Editing an antibody Fv against a plasmid stabilization protein

The target is a plasmid stabilization protein from unclassified Candidatus Melainabacteria, possibly just one domain of it: MYQLNLLESPRKFLKKLSDKKLLLNLCHKIEELKYNPFPVGSKKLKDNLGYRLRTGDYRILYAVDKTIQIIEIYKIGHRRDVYR

The starting Fv pairs a heavy chain (HC) with a light chain (LC): VH: QVQLVQSGAEVKKPGASVKVSCKASGYTFTRYQNNWVRQAPGQGLEWMGLIYPPSGTTNYAQKLQGRVTMTTDTSTSTAYMELRSLRSDDTAVYYCARSLFGLGFDYWGQGTLVTVSS VL: DIQMTQSPSSLSASVGDRVTITCKASQNVSWSFGWYQQKPGKAPKRLIYSFGLLSSGVPSRFSGSGSGTEFTLTISNLQPEDFATYYCQQDYNGRYTFGQGTKLEIK

Co-folded model of the target and the binder:
């Protein structure tokens, strides 16, 4: 099981989220990462930006350190906004 | 509807073991963590540990490490908690509860009283 | 291990009052916080999850707030059915911790 580190930006995103169905979907995806860092729907990003995991129009951006088994979630957002 | 139904009350002597079951229905068993929480008479809630059914991965409370084993049977959607080397201070109601990352424990079993007395 | 200190340990209030229960973590919680209600002889019931979202069927007179290491449950317009014990809970790295509980007694 990977240790999960949720950075401040994605923490704030989830805290503000009032859409309960979306919150549930995101939580299922995040749970899956703890046990499999590369599930179906994951994709490696360019420029050492780690990976993204999609659910609907939303993206979870994360880095994986296989050596110490840490996943760091550094951004969550709508696909229009999450990459800047 | 989501349900967690636990096995019946047990009376045990010190040094024995107990195994409590928790049968899940109304949801996809393999998509949620299964937790065990106990409550001694007149006391608060104590988290004992969890198991993630697809991988069998467990995470136990430190004070119970070495005495507790959590397992699942995915074909019956049932979680189990076994506590060994029972002492009188293990007398409690034992609850199962499911969890998902970030959402806490939304559904709980009815509880199983385990009494440890000589 | 993260320790959760809940205050007060017991509280008496009247119907219609506004009450606040506080929970302090020994270090900044990484990510999630919730509140549970337990009536005698019953399993706990989730009231609030994800720091402030109400569970289905929970009246809007219940609210949760807080950040960092300090979190509160507020019950406005207290009703007789709110007599219960309340627990805070946090999740840190897949380990759960409950506060010691607050017994709310209605006069």

Numbering is sequential along each chain, and residues without an HC or LC label belong to the target. All structures and outcomes here come from prediction, and none reflects a measured affinity.

The site spans two helical stretches and a strand near the target's N-terminus. At the start, CDR-H3 lies against the helix carrying Cys27, His28, Ile30 and Glu31, and reaches the strand at Leu4 and Leu6. CDR-H1 meets His28, Glu31, Lys34 and Tyr35, with CDR-H2 also on Tyr35. The LC touches Gln3, Leu6, Arg11 and Lys15.

HC G102L, in CDR-H3, scores above the starting design. The glycine has no stable contact with the target, whereas the leucine packs against Leu14 and Cys27, and neighboring HC Phe101 now touches Cys27 too. The added side chain probably fills a hydrophobic space between the helices. This variant becomes the best design so far.

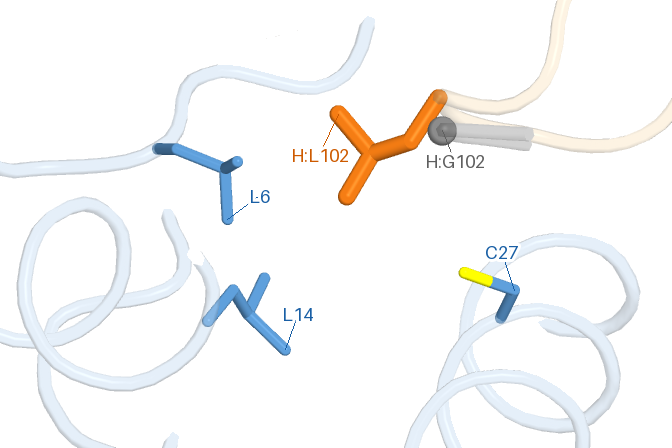
HC G102L is shown with Leu6, Leu14 and Cys27, with the old residue in gray, the new one in orange and the target in blue. These views use one predicted model apiece and draw its polar contacts as dashes; the text goes by what most predictions agree on, which may be fewer bonds.

LC L53W, in CDR-L2, scores above that design. The leucine makes no lasting contact, but the tryptophan lies against Leu14, Lys15 and Leu23 and hydrogen bonds to the Lys15 backbone. An indole offers both a broad nonpolar face and an NH donor, which likely suits this patch. The edit is carried forward alongside HC G102L.

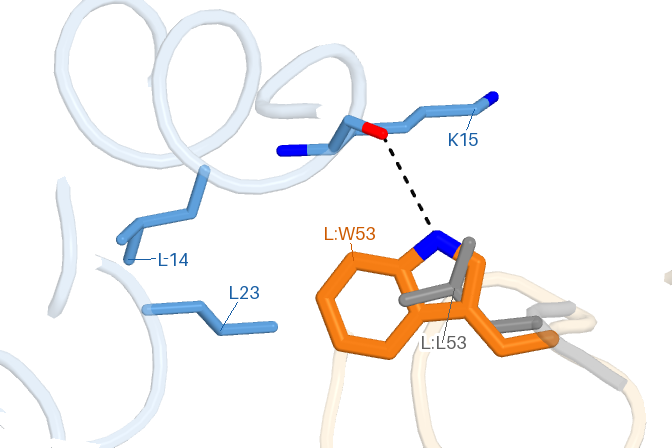
LC L53W is shown with Leu14, Lys15 and Leu23.

With LC S32Y, in CDR-L1, the variant scores level with the best design so far. The serine does not engage the target, while the tyrosine hydrogen bonds to the Leu4 backbone, and the LC Tyr92 backbone gains a bond to Gln3. These bonds may only replace ones the strand would make with water. The edit is not kept.

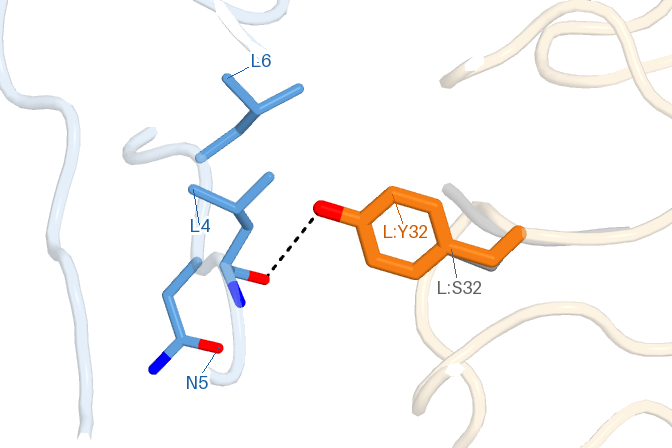
LC S32Y appears beside Leu4, Asn5 and Leu6.

Pairing HC R31K in CDR-H1 with LC W31F in CDR-L1 leaves the score about the same. Like the arginine, the lysine rests on His28 and hydrogen bonds to it through its own backbone. The phenylalanine covers Leu6 and Arg11 as the tryptophan does. Both conservative edits preserve their contacts, and neither is adopted.

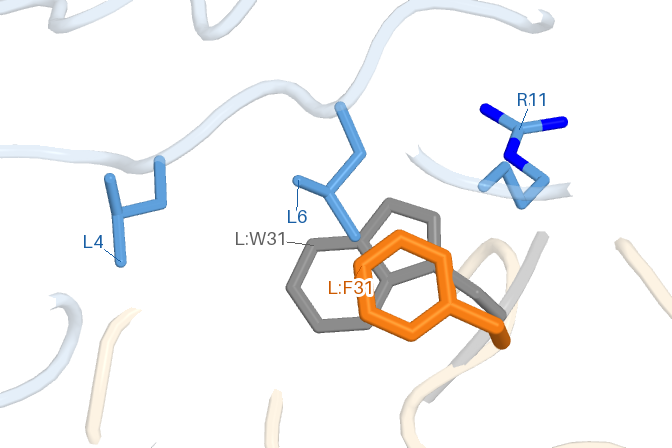
LC W31F is drawn with Leu4, Leu6 and Arg11.

HC L100E in CDR-H3, together with LC N93Y in CDR-L3, scores below the best design so far. The glutamate retains the leucine's packing on Cys27, His28 and Glu31 and adds hydrogen bonds to His28, but HC Tyr32 loses its contact with that histidine. The tyrosine packs on Gln3, where the asparagine only grazes Met1 and Gln3. A carboxylate near Glu31 may be costly, though the effects of the two edits cannot be separated. Both are dropped.

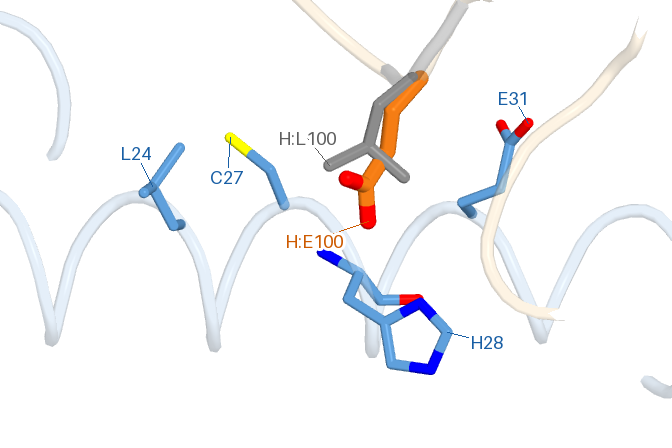
HC L100E is shown among Leu24, Cys27, His28 and Glu31.

On its own, HC R31K scores on a par with the best design so far. The backbone hydrogen bond and the packing on His28 both persist, suggesting that arginine's guanidinium group offers nothing special here. HC Arg31 stays.

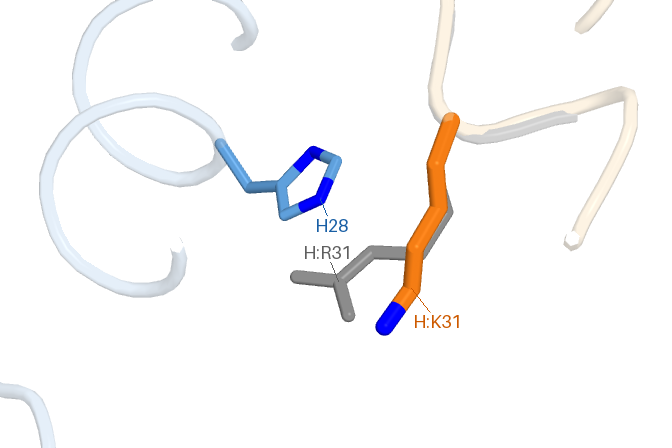
HC R31K appears next to His28.

HC R31S also makes no appreciable difference. Serine gives up the packing on His28 but keeps the backbone hydrogen bond, so a long, positively charged side chain seems dispensable at this position. The best design so far is unchanged.

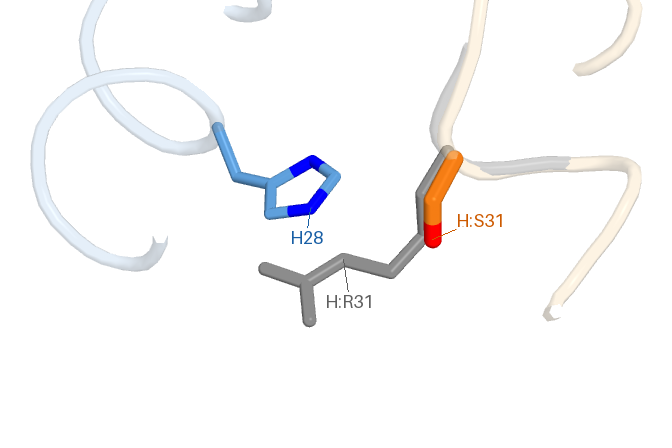
HC R31S is drawn with His28.

The variant combining HC Y52V in CDR-H2 with HC L100E scores far below the best design so far. Valine still touches Tyr35, as the tyrosine does. The glutamate packs on Cys27 and His28 and hydrogen bonds to the latter, but its charge sits close to that of Glu31, on which it no longer packs. HC Tyr32 loses His28, and HC Gln33 loses its bond to Lys34 and its packing on Tyr35. Repulsion is a plausible contributor, since both variants with HC Glu100 fall, but neither tests it alone. The pair is discarded.

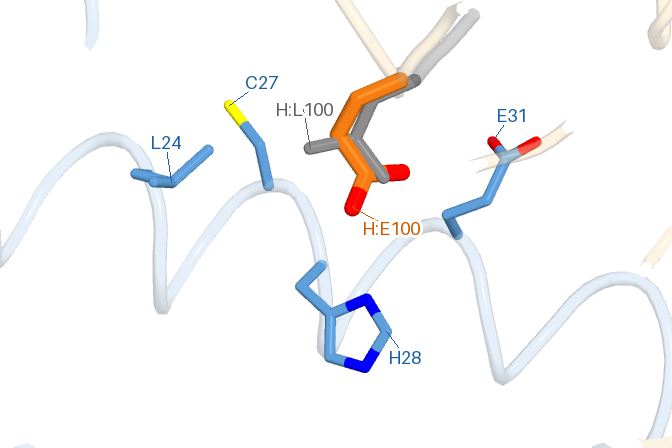
HC L100E is drawn with Leu24, Cys27, His28 and Glu31.

LC F51L, in CDR-L2, scores below the best design so far. The phenylalanine spans Arg11, Leu14 and Lys15, while leucine reaches only Arg11, and HC Leu102 also loses touch with Leu14. The ring appears to cover this helix and support the adjacent packing in a way that the smaller side chain cannot. LC Phe51 is retained.

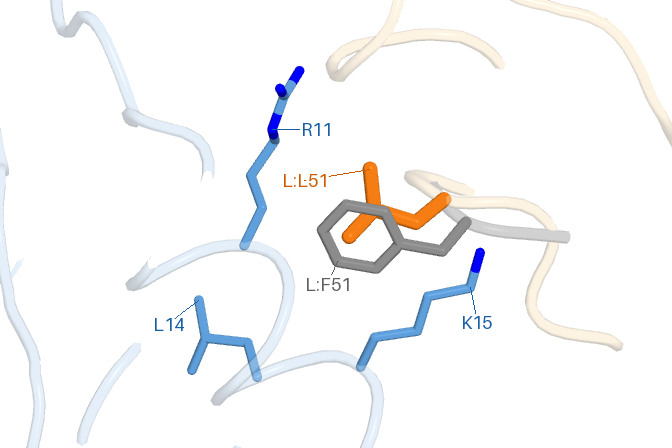
LC F51L is shown with Arg11, Leu14 and Lys15.

For HC L100F, the score falls far below the best design so far. The ring touches Cys27 and His28 but gives up the leucine's contact with Glu31. HC Gln33 also loses its hydrogen bond to Glu31, and HC Leu102 comes away from Leu14. These wider losses suggest that the bulky ring disturbs how the loops sit on the target, and the edit is set aside.

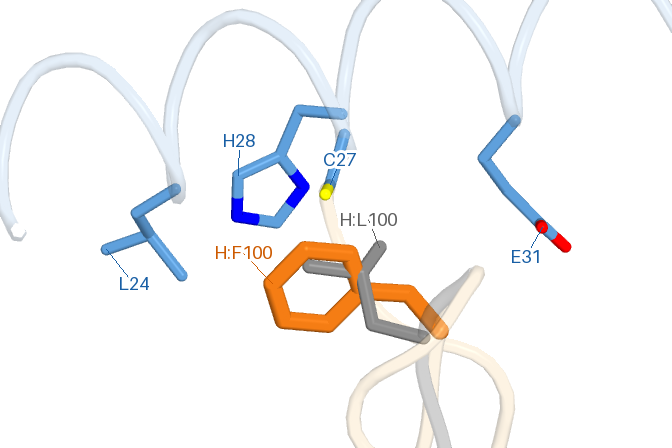
HC L100F appears with Leu24, Cys27, His28 and Glu31.

HC L100S scores about even with the best design so far. Serine trades the leucine's packing on Cys27, His28 and Glu31 for a hydrogen bond to His28, and HC Tyr32 gains one to the same residue. The polar contacts may offset the lost packing, so this position need not be hydrophobic. With no gain, HC Leu100 remains.

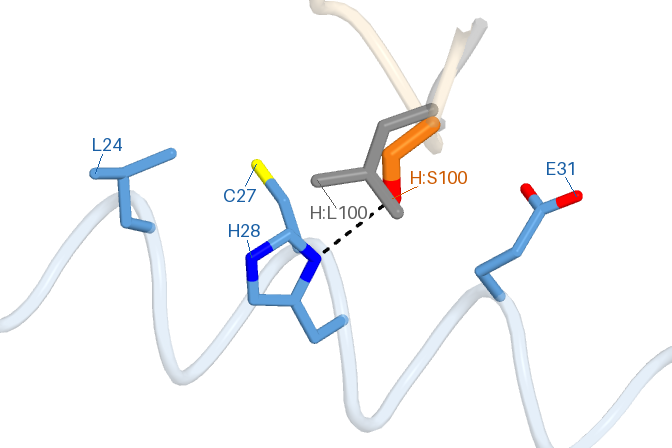
HC L100S is shown near Leu24, Cys27, His28 and Glu31.

HC L100Y scores far below the best design so far. Tyrosine packs on Cys27 and His28 and extends to Leu24, but leaves Glu31. Meanwhile HC Gln33 loses its bond to Lys34 and its packing on Tyr35, and HC Leu102 loses Leu14. With leucine and serine tolerated and both rings disfavored, limited room is the likely explanation. The edit is not carried forward.

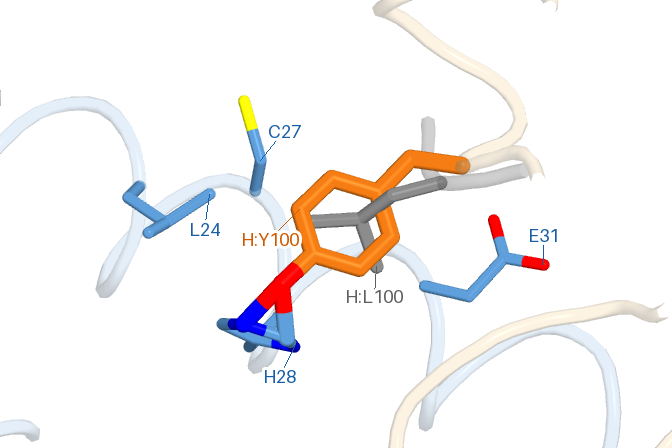
HC L100Y is drawn among Leu24, Cys27, His28 and Glu31.

HC Y52N leaves the score essentially where it is. Asparagine takes over the tyrosine's packing on Tyr35, although HC Gln33 no longer hydrogen bonds to Lys34. Neither an aromatic ring here nor that particular bond seems essential. HC Tyr52 stays in place.

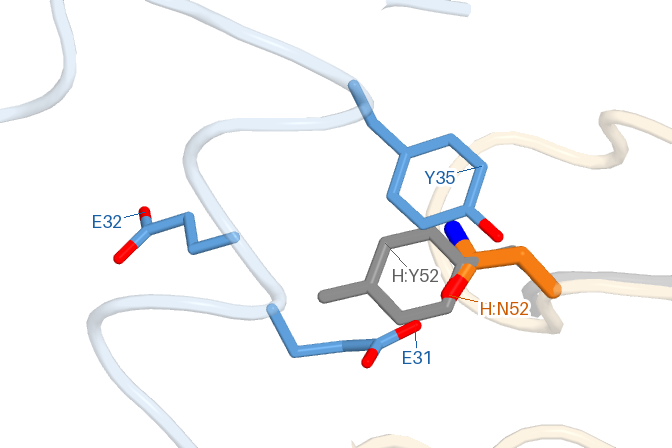
HC Y52N appears with Glu31, Glu32 and Tyr35.

Together, HC R31D and HC Q33Y in CDR-H1 score far below the best design so far. Before the edits, the arginine contacts His28, and the glutamine hydrogen bonds to Glu31, Lys34 and Tyr35. Afterward the complex cannot be modeled with confidence, so there are no reliable contacts to explain the drop. Tyrosine might crowd the polar cluster, or aspartate might be unwelcome near the acidic part of the helix. Neither edit is kept.

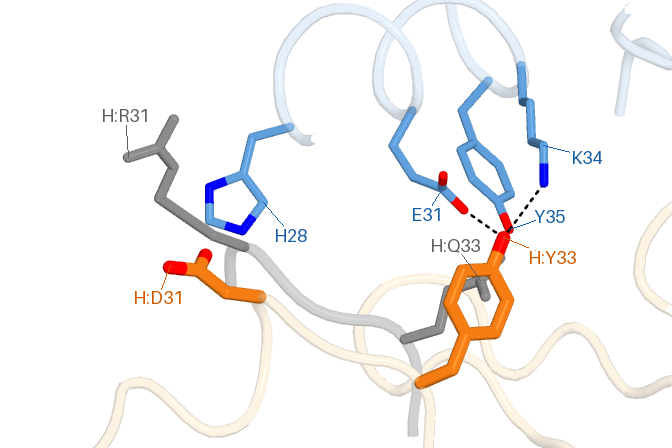
HC Q33Y and HC R31D are shown with His28, Glu31, Lys34 and Tyr35.

HC Y32F in CDR-H1, combined with HC F101L in CDR-H3, scores below the best design so far. HC Phe32 contacts Leu24 in place of the tyrosine's His28. HC Leu101 keeps the packing on Leu4, Cys27, Ile30 and Glu31 and the backbone bond to Glu31, but misses Leu6. HC Gln33 also loses its bond to Lys34. Poorer filling between strand and helix, the shift off His28, or both could be responsible. The original residues are retained.

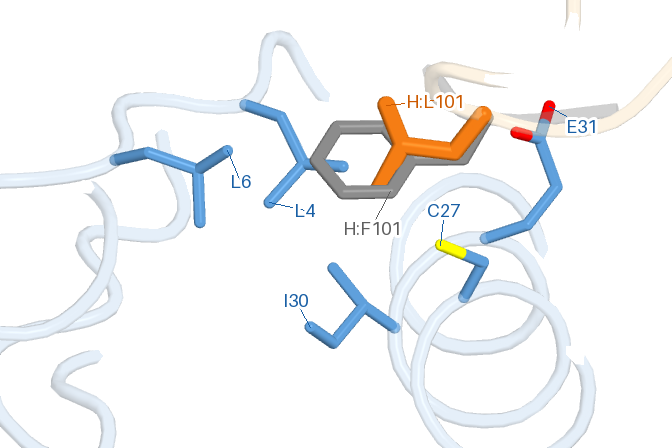
HC F101L is drawn with Leu4, Leu6, Cys27, Ile30 and Glu31.

HC Q33T in CDR-H1, with LC G94T in CDR-L3, scores above the best design so far. HC Thr33 keeps the glutamine's hydrogen bonds to Glu31 and Tyr35, while giving up its packing on them and its bond to Lys34. LC Thr94 packs on Met1, which the glycine only brushes. HC Leu50 gains contacts with Met1 and Tyr35, and HC Phe101 with Lys34, although LC Trp31 loses Leu6. A shorter polar side chain may let the surfaces settle closer while the other threonine adds packing, but the gain belongs to the pair. Both edits are carried forward.

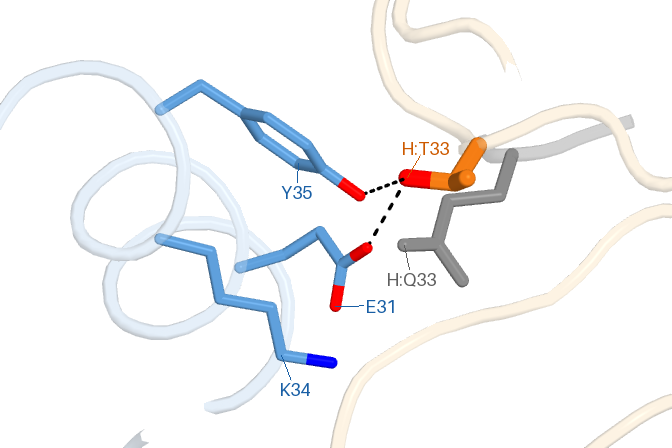
HC Q33T is shown with Glu31, Lys34 and Tyr35.

The best design overall carries HC Q33T, HC G102L, LC L53W and LC G94T, and scores far above the start with a confidently predicted interface: VH: QVQLVQSGAEVKKPGASVKVSCKASGYTFTRYTNNWVRQAPGQGLEWMGLIYPPSGTTNYAQKLQGRVTMTTDTSTSTAYMELRSLRSDDTAVYYCARSLFLLGFDYWGQGTLVTVSS VL: DIQMTQSPSSLSASVGDRVTITCKASQNVSWSFGWYQQKPGKAPKRLIYSFGWLSSGVPSRFSGSGSGTEFTLTISNLQPEDFATYYCQQDYNTRYTFGQGTKLEIK

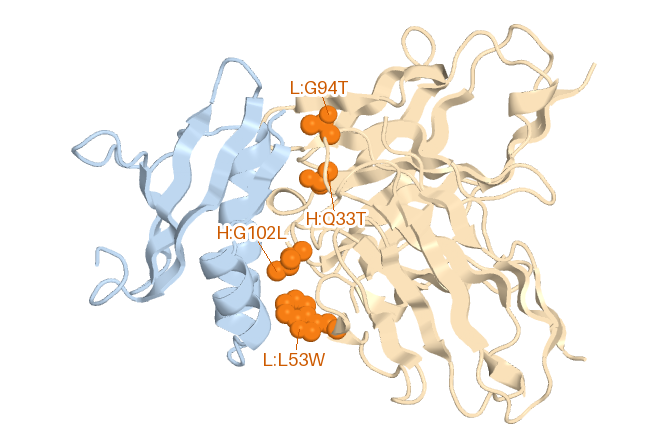
The final complex shows the target in pale blue, the Fv in pale orange and the side chains that differ from the start as orange spheres.

For this target, the predictions favor nonpolar coverage of the surface around Leu14 and Cys27. That means leucine at HC 102, phenylalanine rather than leucine at LC 51, and tryptophan at LC 53 to reach Leu23 and the Lys15 backbone. HC Phe101 is worth keeping between the strand and Ile30, though its replacement is tested only in a pair. Toward Glu31 and Tyr35, the favored residue is a small hydrogen-bonding threonine at HC 33, accompanied by threonine at LC 94 against Met1.

HC 100 is predicted to prefer a modest, uncharged side chain such as leucine or serine, so avoid aromatic rings there and probably glutamate too. Also avoid combining HC Asp31 with HC Tyr33. Lysine or serine at HC 31, asparagine at HC 52 and tyrosine at LC 32 are tolerated but bring no predicted gain.